Designing a minibinder against a bacterial DUF1905 domain

The target is a bacterial DUF1905 domain-containing protein, with this sequence: MKPKTYTFKAKLWIYPGNTAWHFVTINKVLAKKINDDRMEPRGGWGSIPMTVSVGDTVWDTSIFWSKDGTFLLPIKNEVRKKEGIYADDTVHVTLATRHR

The starting minibinder has this sequence: DEEEFEQAVDHFQEWAAQAREVFKKLGGEPDEERERFLIALARAEANSNDRDALEALEERIKELREKYEENDAIYLALRMVGSEVEDLIRAQ

Computed backbone of the complex, before any changes:
């Protein structure tokens, strides 16, 4: 199956009450497109496996469905350190679907 | 793939540590289901190449997520750990 890719910009934010958790939000419009492209496999964890590219860093992770119709993408500490990105920065993200 | 597995172990351990912290801060009083999850989590961390340990953890997460469905932070933490467990199983 051919990977599908999505590119967007979003602000990095810290989850309230957990300063270790950094996310970007995939807005409702893009979230719907990603869901429609996948047909409807919700997976056991409400997640979609992705290869993510930010700057020069590429890594495998998942995006997580949110009740407000968005997806959350966690940006782990290793990536943030390597790319020098902090909360409130605008992050340029490329997602590619992957097989698990 | 050895490199893919090593990355998956790193991701899993980061999310496992965060899940413990979220439970500590937001999980309320301890109970047996939470204890069983924490034991399974520790075993999977120590034995990340052991499929049985990973599958046992996956089962504990499935049981526990329904209990915490209304606690957004806990529910998300469980789903993040579960997603990393799937990656570890597939990377073996």
């Amino acid at each position: 199956m051919k990977p599908k890719t999505y590119t967007f910009k979003a602000k990095l934010w810290i989850y309230p009450g957990n300063t270790a958790w950094h996310f970007v939000t995939i807005n409702k419009v893009l979230a719907k497109k990603i869901n429609d492209d996948r047909m409807e496999p919700r997976g056991g964890w409400g997640s979609i496996p992705m290869t993510v590219s930010v700057g020069d860093t590429v890594w495998d992770t998942s995006i997580f469905w949110s009740k407000d119709g968005t997806f959350l993408l966690p940006i782990k500490n290793e990536v943030r350190k390597k790319e020098g990105i902090y909360a409130d920065d605008t992050v340029h993200v490329t997602l590619a679907t992957r097989h698990r | 793939d050895e490199e893919e597995f090593e990355q998956a172990v790193d991701h899993f351990q980061e999310w496992a540590a965060q899940a413990r912290e979220v439970f500590k801060k937001l999980g309320g009083e301890p109970d047996e289901e939470r204890e069983r999850f924490l034991i399974a989590l520790a075993r999977a961390e120590a034995n990340s190449n052991d499929r049985d340990a990973l599958e046992a953890l996956e089962e504990r997460i499935k049981e526990l997520r329904e209990k915490y469905e209304e606690n957004d932070a806990i529910y998300l933490a469980l789903r993040m750990v579960g997603s990393e467990v799937e990656d570890l199983i597939r990377a073996q």

All structures and outcomes here are computer predictions, and none has been checked by experiment.

What happens with the swap Q18→G in the binder's first helix? The variant ranks about level with the starting design, which remains the current lead. Q18 lies against the target's W21 and hydrogen-bonds to it, whereas glycine only grazes that area. The binder's W15 now reaches W21, which may make up for the loss.

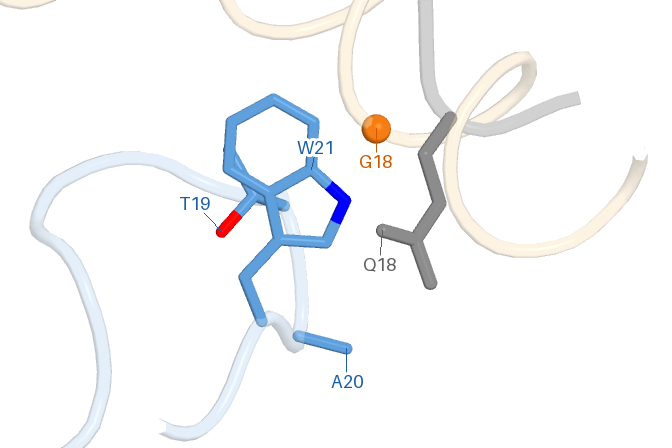
Q18→G near the target's T19 and W21, with the old side chain in gray, the new one in orange and target residues in blue. These views use one predicted model apiece and draw its polar contacts as dashes; only those that persist from model to model count as bonds in the text.

How does S83→N, in the fourth helix, fare? It gives a better predicted binder and becomes the current lead. Serine hydrogen-bonds to the target's S62 and R100 and rests against F64. Asparagine keeps these partners, adds a hydrogen bond to the target's S47 and meets W45. Its longer amide side chain, both donor and acceptor, seems suited to this patch of polar and aromatic groups.

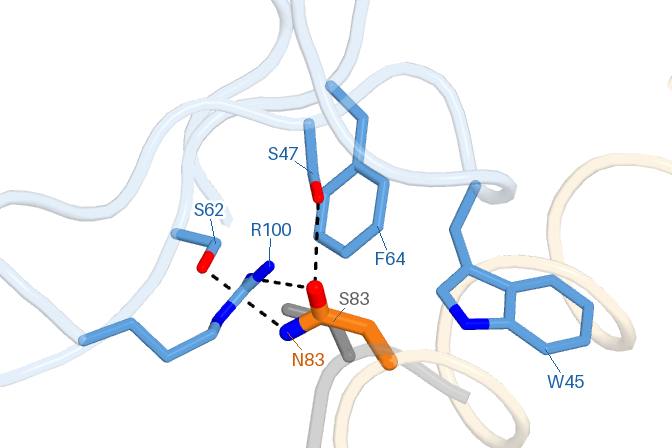
S83→N among the target's W45, S47, S62, F64 and R100.

What if the first helix takes a smaller aromatic, with W15→Y? The variant ranks higher and is carried forward. In the current lead, tryptophan touches the target's P74 and K76, while tyrosine touches only P74. Aromatic rings sit well against proline, but the contacts do not explain why tyrosine is preferred.

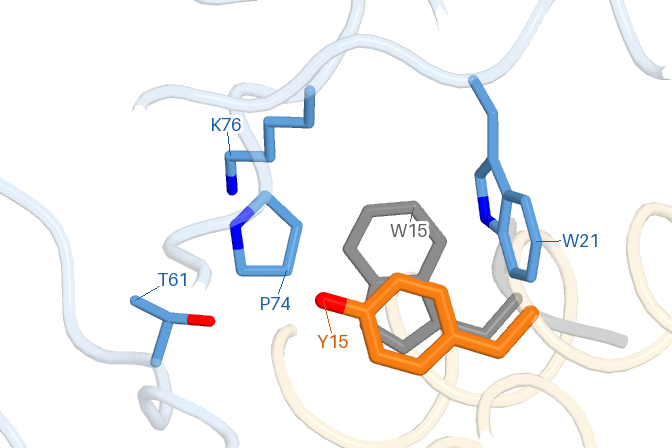
W15→Y with the target's W21, T61, P74 and K76.

Does K62→R in the third helix make a difference? The ranking hardly moves, and lysine stays. Both side chains lie against the target's W45. Each is long and positively charged, so either can presumably cover the tryptophan ring.

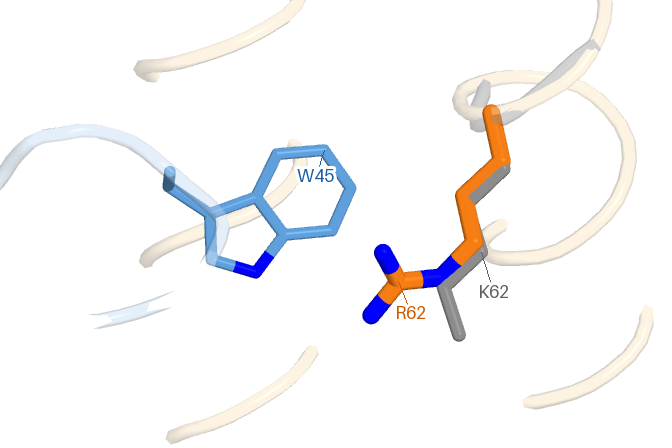
K62→R beside the target's W45.

How does a hydrophobic side chain do at position 83, with N83→I? The variant is a poorer predicted binder and is dropped. Isoleucine touches the target's W45, F64 and R100 but cannot make asparagine's hydrogen bonds to S47 and S62. The binder's R79 also loses its bond to the W45 backbone. Nonpolar contact apparently cannot replace these polar links.

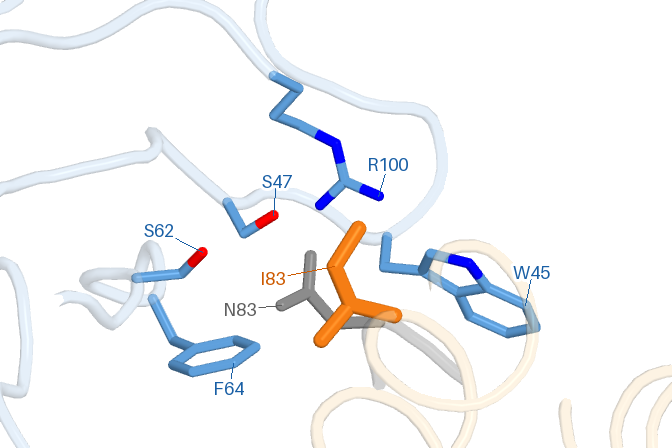
N83→I among the target's W45, S47, S62, F64 and R100.

What comes of E21→A in the first helix? The variant ranks about the same, so the current lead stands. Neither residue makes a lasting contact with the target, which probably explains why removing the charge matters so little.

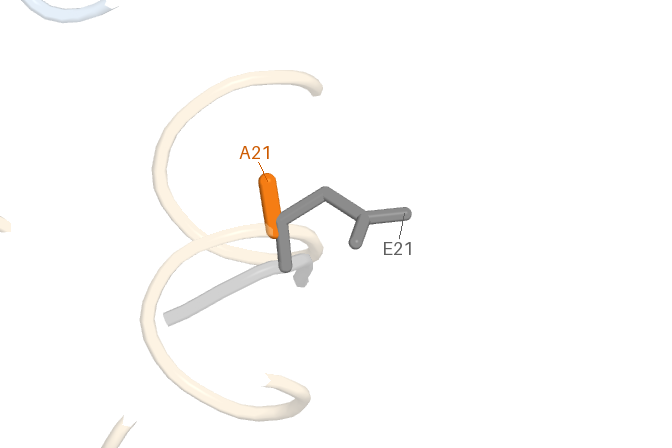
E21→A, with no target residue close enough to be drawn.

And A73→L, in the fourth helix? It leaves the ranking essentially unchanged and is not kept. Alanine touches the target's Y15 and hydrogen-bonds to it through the binder's backbone. Leucine reaches the target's Y15, T19 and W21, but the hydrogen bond disappears, and the binder's V22 moves from W21 to T19. The gains and losses may simply cancel.

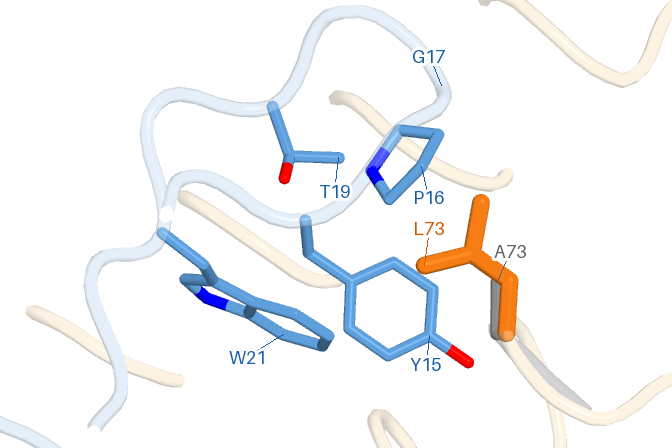
A73→L near the target's Y15, T19 and W21.

What happens when Q18→G is combined with A77→G and R90→E, both in the fourth helix? Together they make a better predicted binder, the new current lead. The glycines give up most of the contact that Q18 and A77 had with the target's W21, perhaps leaving its ring more room. R90 touched the target's R100 and bonded to its backbone, but also put like charges together. Glutamate removes that repulsion without forming a steady contact. No single swap can take the credit, and Q18→G alone made little difference in the starting design.

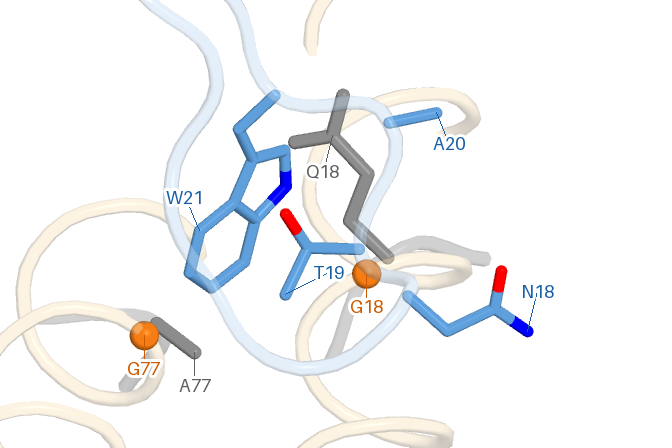
Q18→G and A77→G near the target's N18, T19 and W21.

What does another glycine in the first helix, A19→G, do? The variant ranks far lower and is discarded. Alanine only brushes the target's W21, and glycine has no steady contact, yet the binder shifts on the target. Its H11 loses both a hydrogen bond to the target's D60 backbone and contact with K76. Glycine tends to destabilize helices, and adjacent glycines at 18 and 19 may leave this one too flexible.

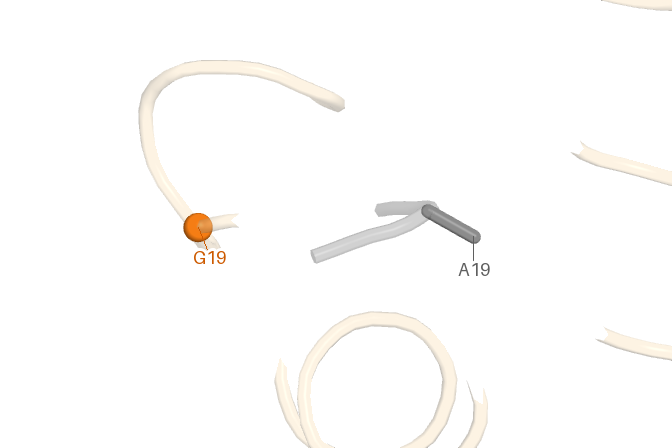
A19→G, with the old binder laid onto the new pose and no target residue close enough to be drawn.

How does R65→H in the third helix turn out? It produces a much poorer predicted binder, so arginine stays. R65 lies along the target's W45 and hydrogen-bonds to the G44 backbone. The shorter histidine loses that bond and scarcely reaches W45, and the binder's R79 lets go of the W45 backbone too. Arginine's length and flat, charged tip probably let it hold both the ring and the loop that carries it.

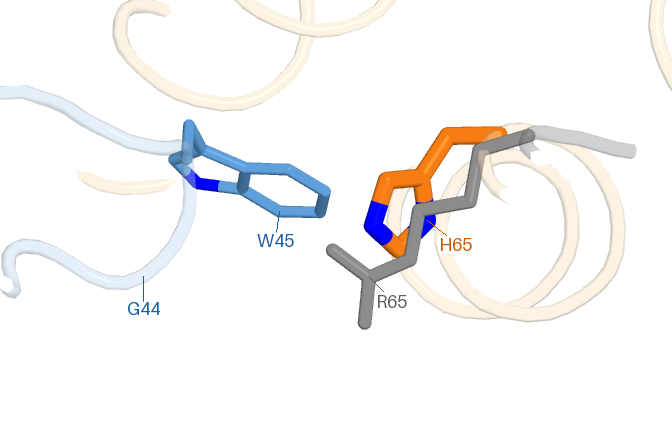
R65→H beside the target's G44 and W45.

What about a flexible nonpolar side chain at position 83, with N83→M? This variant ranks far below the current lead and is set aside. Methionine keeps only the contact with the target's F64, giving up W45 and the hydrogen bonds to S47, S62 and R100. The binder's R79 again loses its bond to the W45 backbone. Taken with serine and isoleucine, this suggests that the site rewards hydrogen bonding more than hydrophobic bulk.

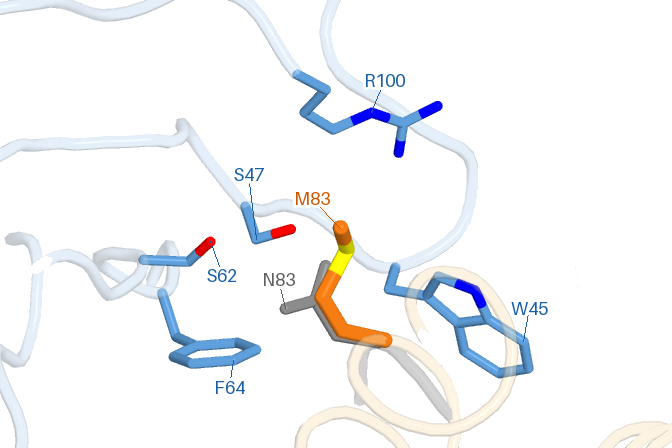
N83→M among the target's W45, S47, S62, F64 and R100.

Does K25→Y in the first helix change anything? The variant ranks on a par with the current lead and is not adopted. Lysine touches the target's G17, while tyrosine touches neighboring N18, to which the binder's E21 now hydrogen-bonds. Trading one loop contact for another seems to matter little.

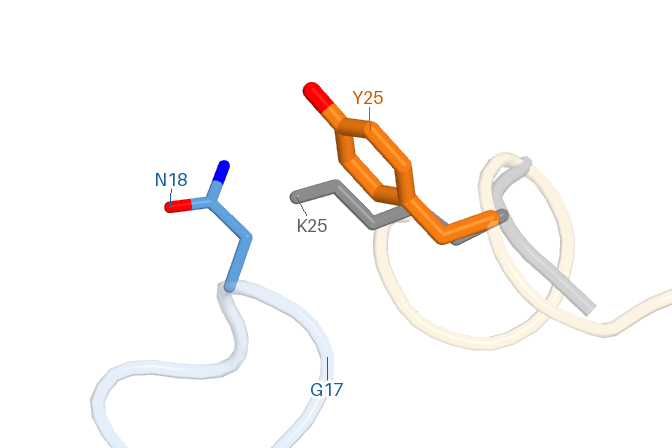
K25→Y beside the target's G17 and N18.

What follows from reversing a charge with E69→R, in the loop before the fourth helix? The result is a better predicted binder, which takes over as the current lead. Both residues hydrogen-bond to the target's K67 through their own backbone, so the contacts do not account for the gain. Charge pairing alone would have suggested glutamate next to a lysine.

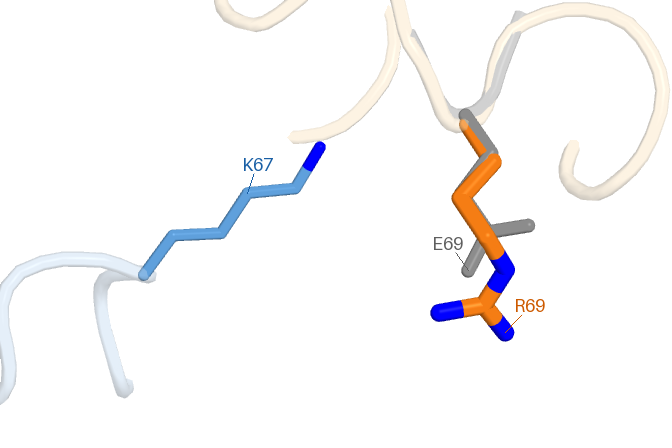
E69→R beside the target's K67.

How does H11→Q in the first helix compare? It ranks about equally, and histidine is retained. Histidine hydrogen-bonds to the target's D60 backbone and leans on K76. Glutamine stays against K76 and bonds to it and to the target's T61 instead. Nearby, the binder's D10 loses a salt bridge to K76 while its E14 gains one to the target's R80. These polar contacts appear to rearrange at little net cost.

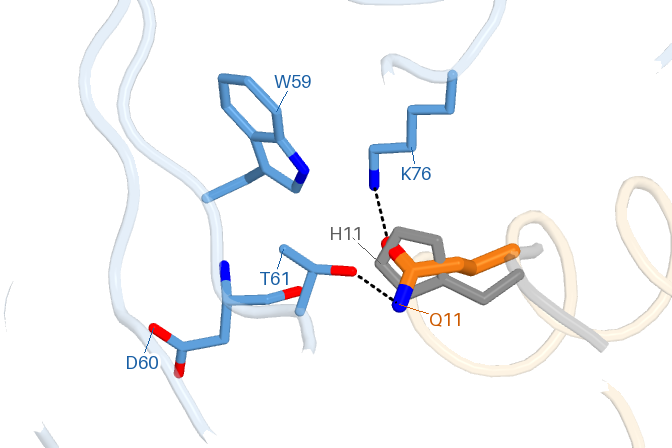
H11→Q near the target's D60, T61 and K76.

What if position 73 takes a charge, with A73→K? The variant ranks lower, so alanine stays. Lysine still touches the target's Y15, but trades the backbone hydrogen bond to it for a bond to the target's P16 backbone. Leucine lost the same Y15 bond without harm, so that loss alone is an unlikely explanation. A charged side chain may be less suited to these aromatic surroundings.

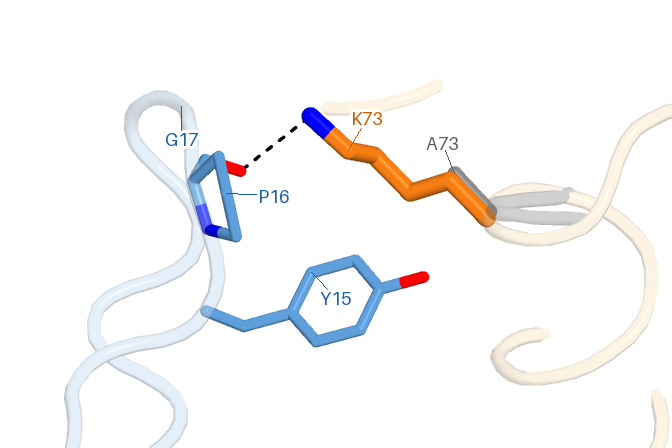
A73→K beside the target's Y15, P16 and G17.

What is the effect of removing a charge from the first helix with E14→Q? It yields a poorer predicted binder and is not carried forward. In the current lead, E14 lies against the target's K76 and hydrogen-bonds to the N77 backbone, while its own backbone bonds to W21. Glutamine is similar in size but only skims these residues. The negative charge may help seat the helix next to K76.

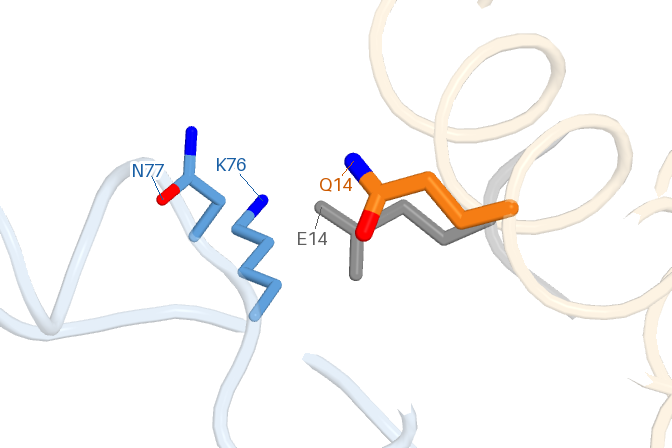
E14→Q beside the target's K76 and N77.

How do D52→A and K62→R in the third helix fare together with E90→R in the fourth? The combination ranks lower, leaving the current lead in place. Position 52 has no steady target contact either way, and position 62 stays against the target's W45. R90 again brings a positive charge close to the target's R100, and the binder's D10 and E14 lose their bonds to K76 and W21, respectively. Since K62→R alone made little difference earlier, repulsion at position 90 is a plausible cause, but this variant does not isolate it.

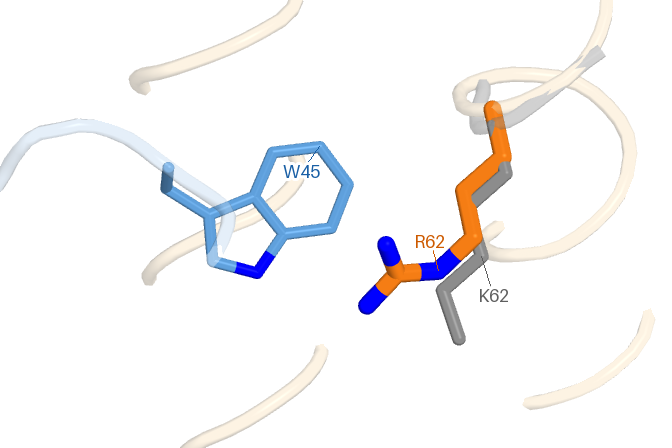
K62→R beside the target's W45.

The best design overall carries W15→Y, Q18→G, E69→R, A77→G, S83→N and R90→E. It is a far better predicted binder than the start, and its interface is modelled with confidence. Its sequence is: DEEEFEQAVDHFQEYAAGAREVFKKLGGEPDEERERFLIALARAEANSNDRDALEALEERIKELREKYRENDAIYLGLRMVGNEVEDLIEAQ

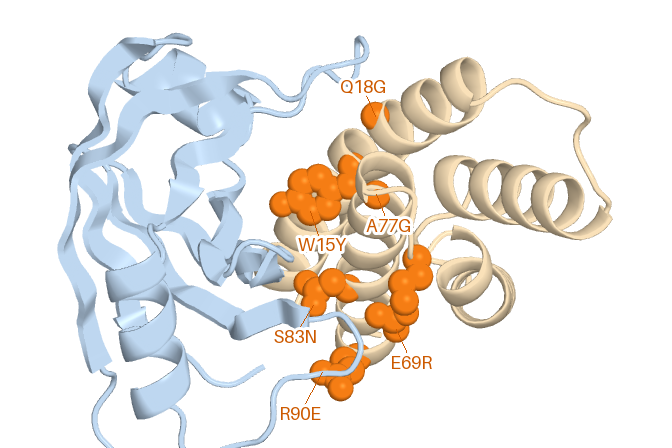
The whole final complex, with the target in pale blue, the binder in pale orange and the side chains that differ from the start as orange spheres.

The predictions favor a binder that surrounds the target's W45 and meets the polar groups beside it. The clearest preferences are for asparagine at binder position 83, bonding to the target's S47, S62 and R100, and arginine at 65, spanning G44 and W45. Lysine or arginine serves at 62. The final model also uses the binder's R79 to bond to the backbone at W45 and W65, its L76 and M80 to cover the aromatic patch around F23, and its D72 and D87 to pair with K67 and R100, though none of these was varied.

In the first helix, the predictions favor glutamate at 14 beside the target's K76, tyrosine at 15 against P74, and a hydrogen-bonding histidine or glutamine at 11. Arginine is preferred at 69, for reasons the contacts leave open, and alanine or leucine suits 73. Glycines at 18 and 77 and glutamate at 90 are supported only as a set. The predictions argue against nonpolar side chains at 83, histidine at 65, lysine at 73, glutamine at 14, glycine at 19 next to G18 and, more tentatively, a positive charge at 90 facing the target's R100.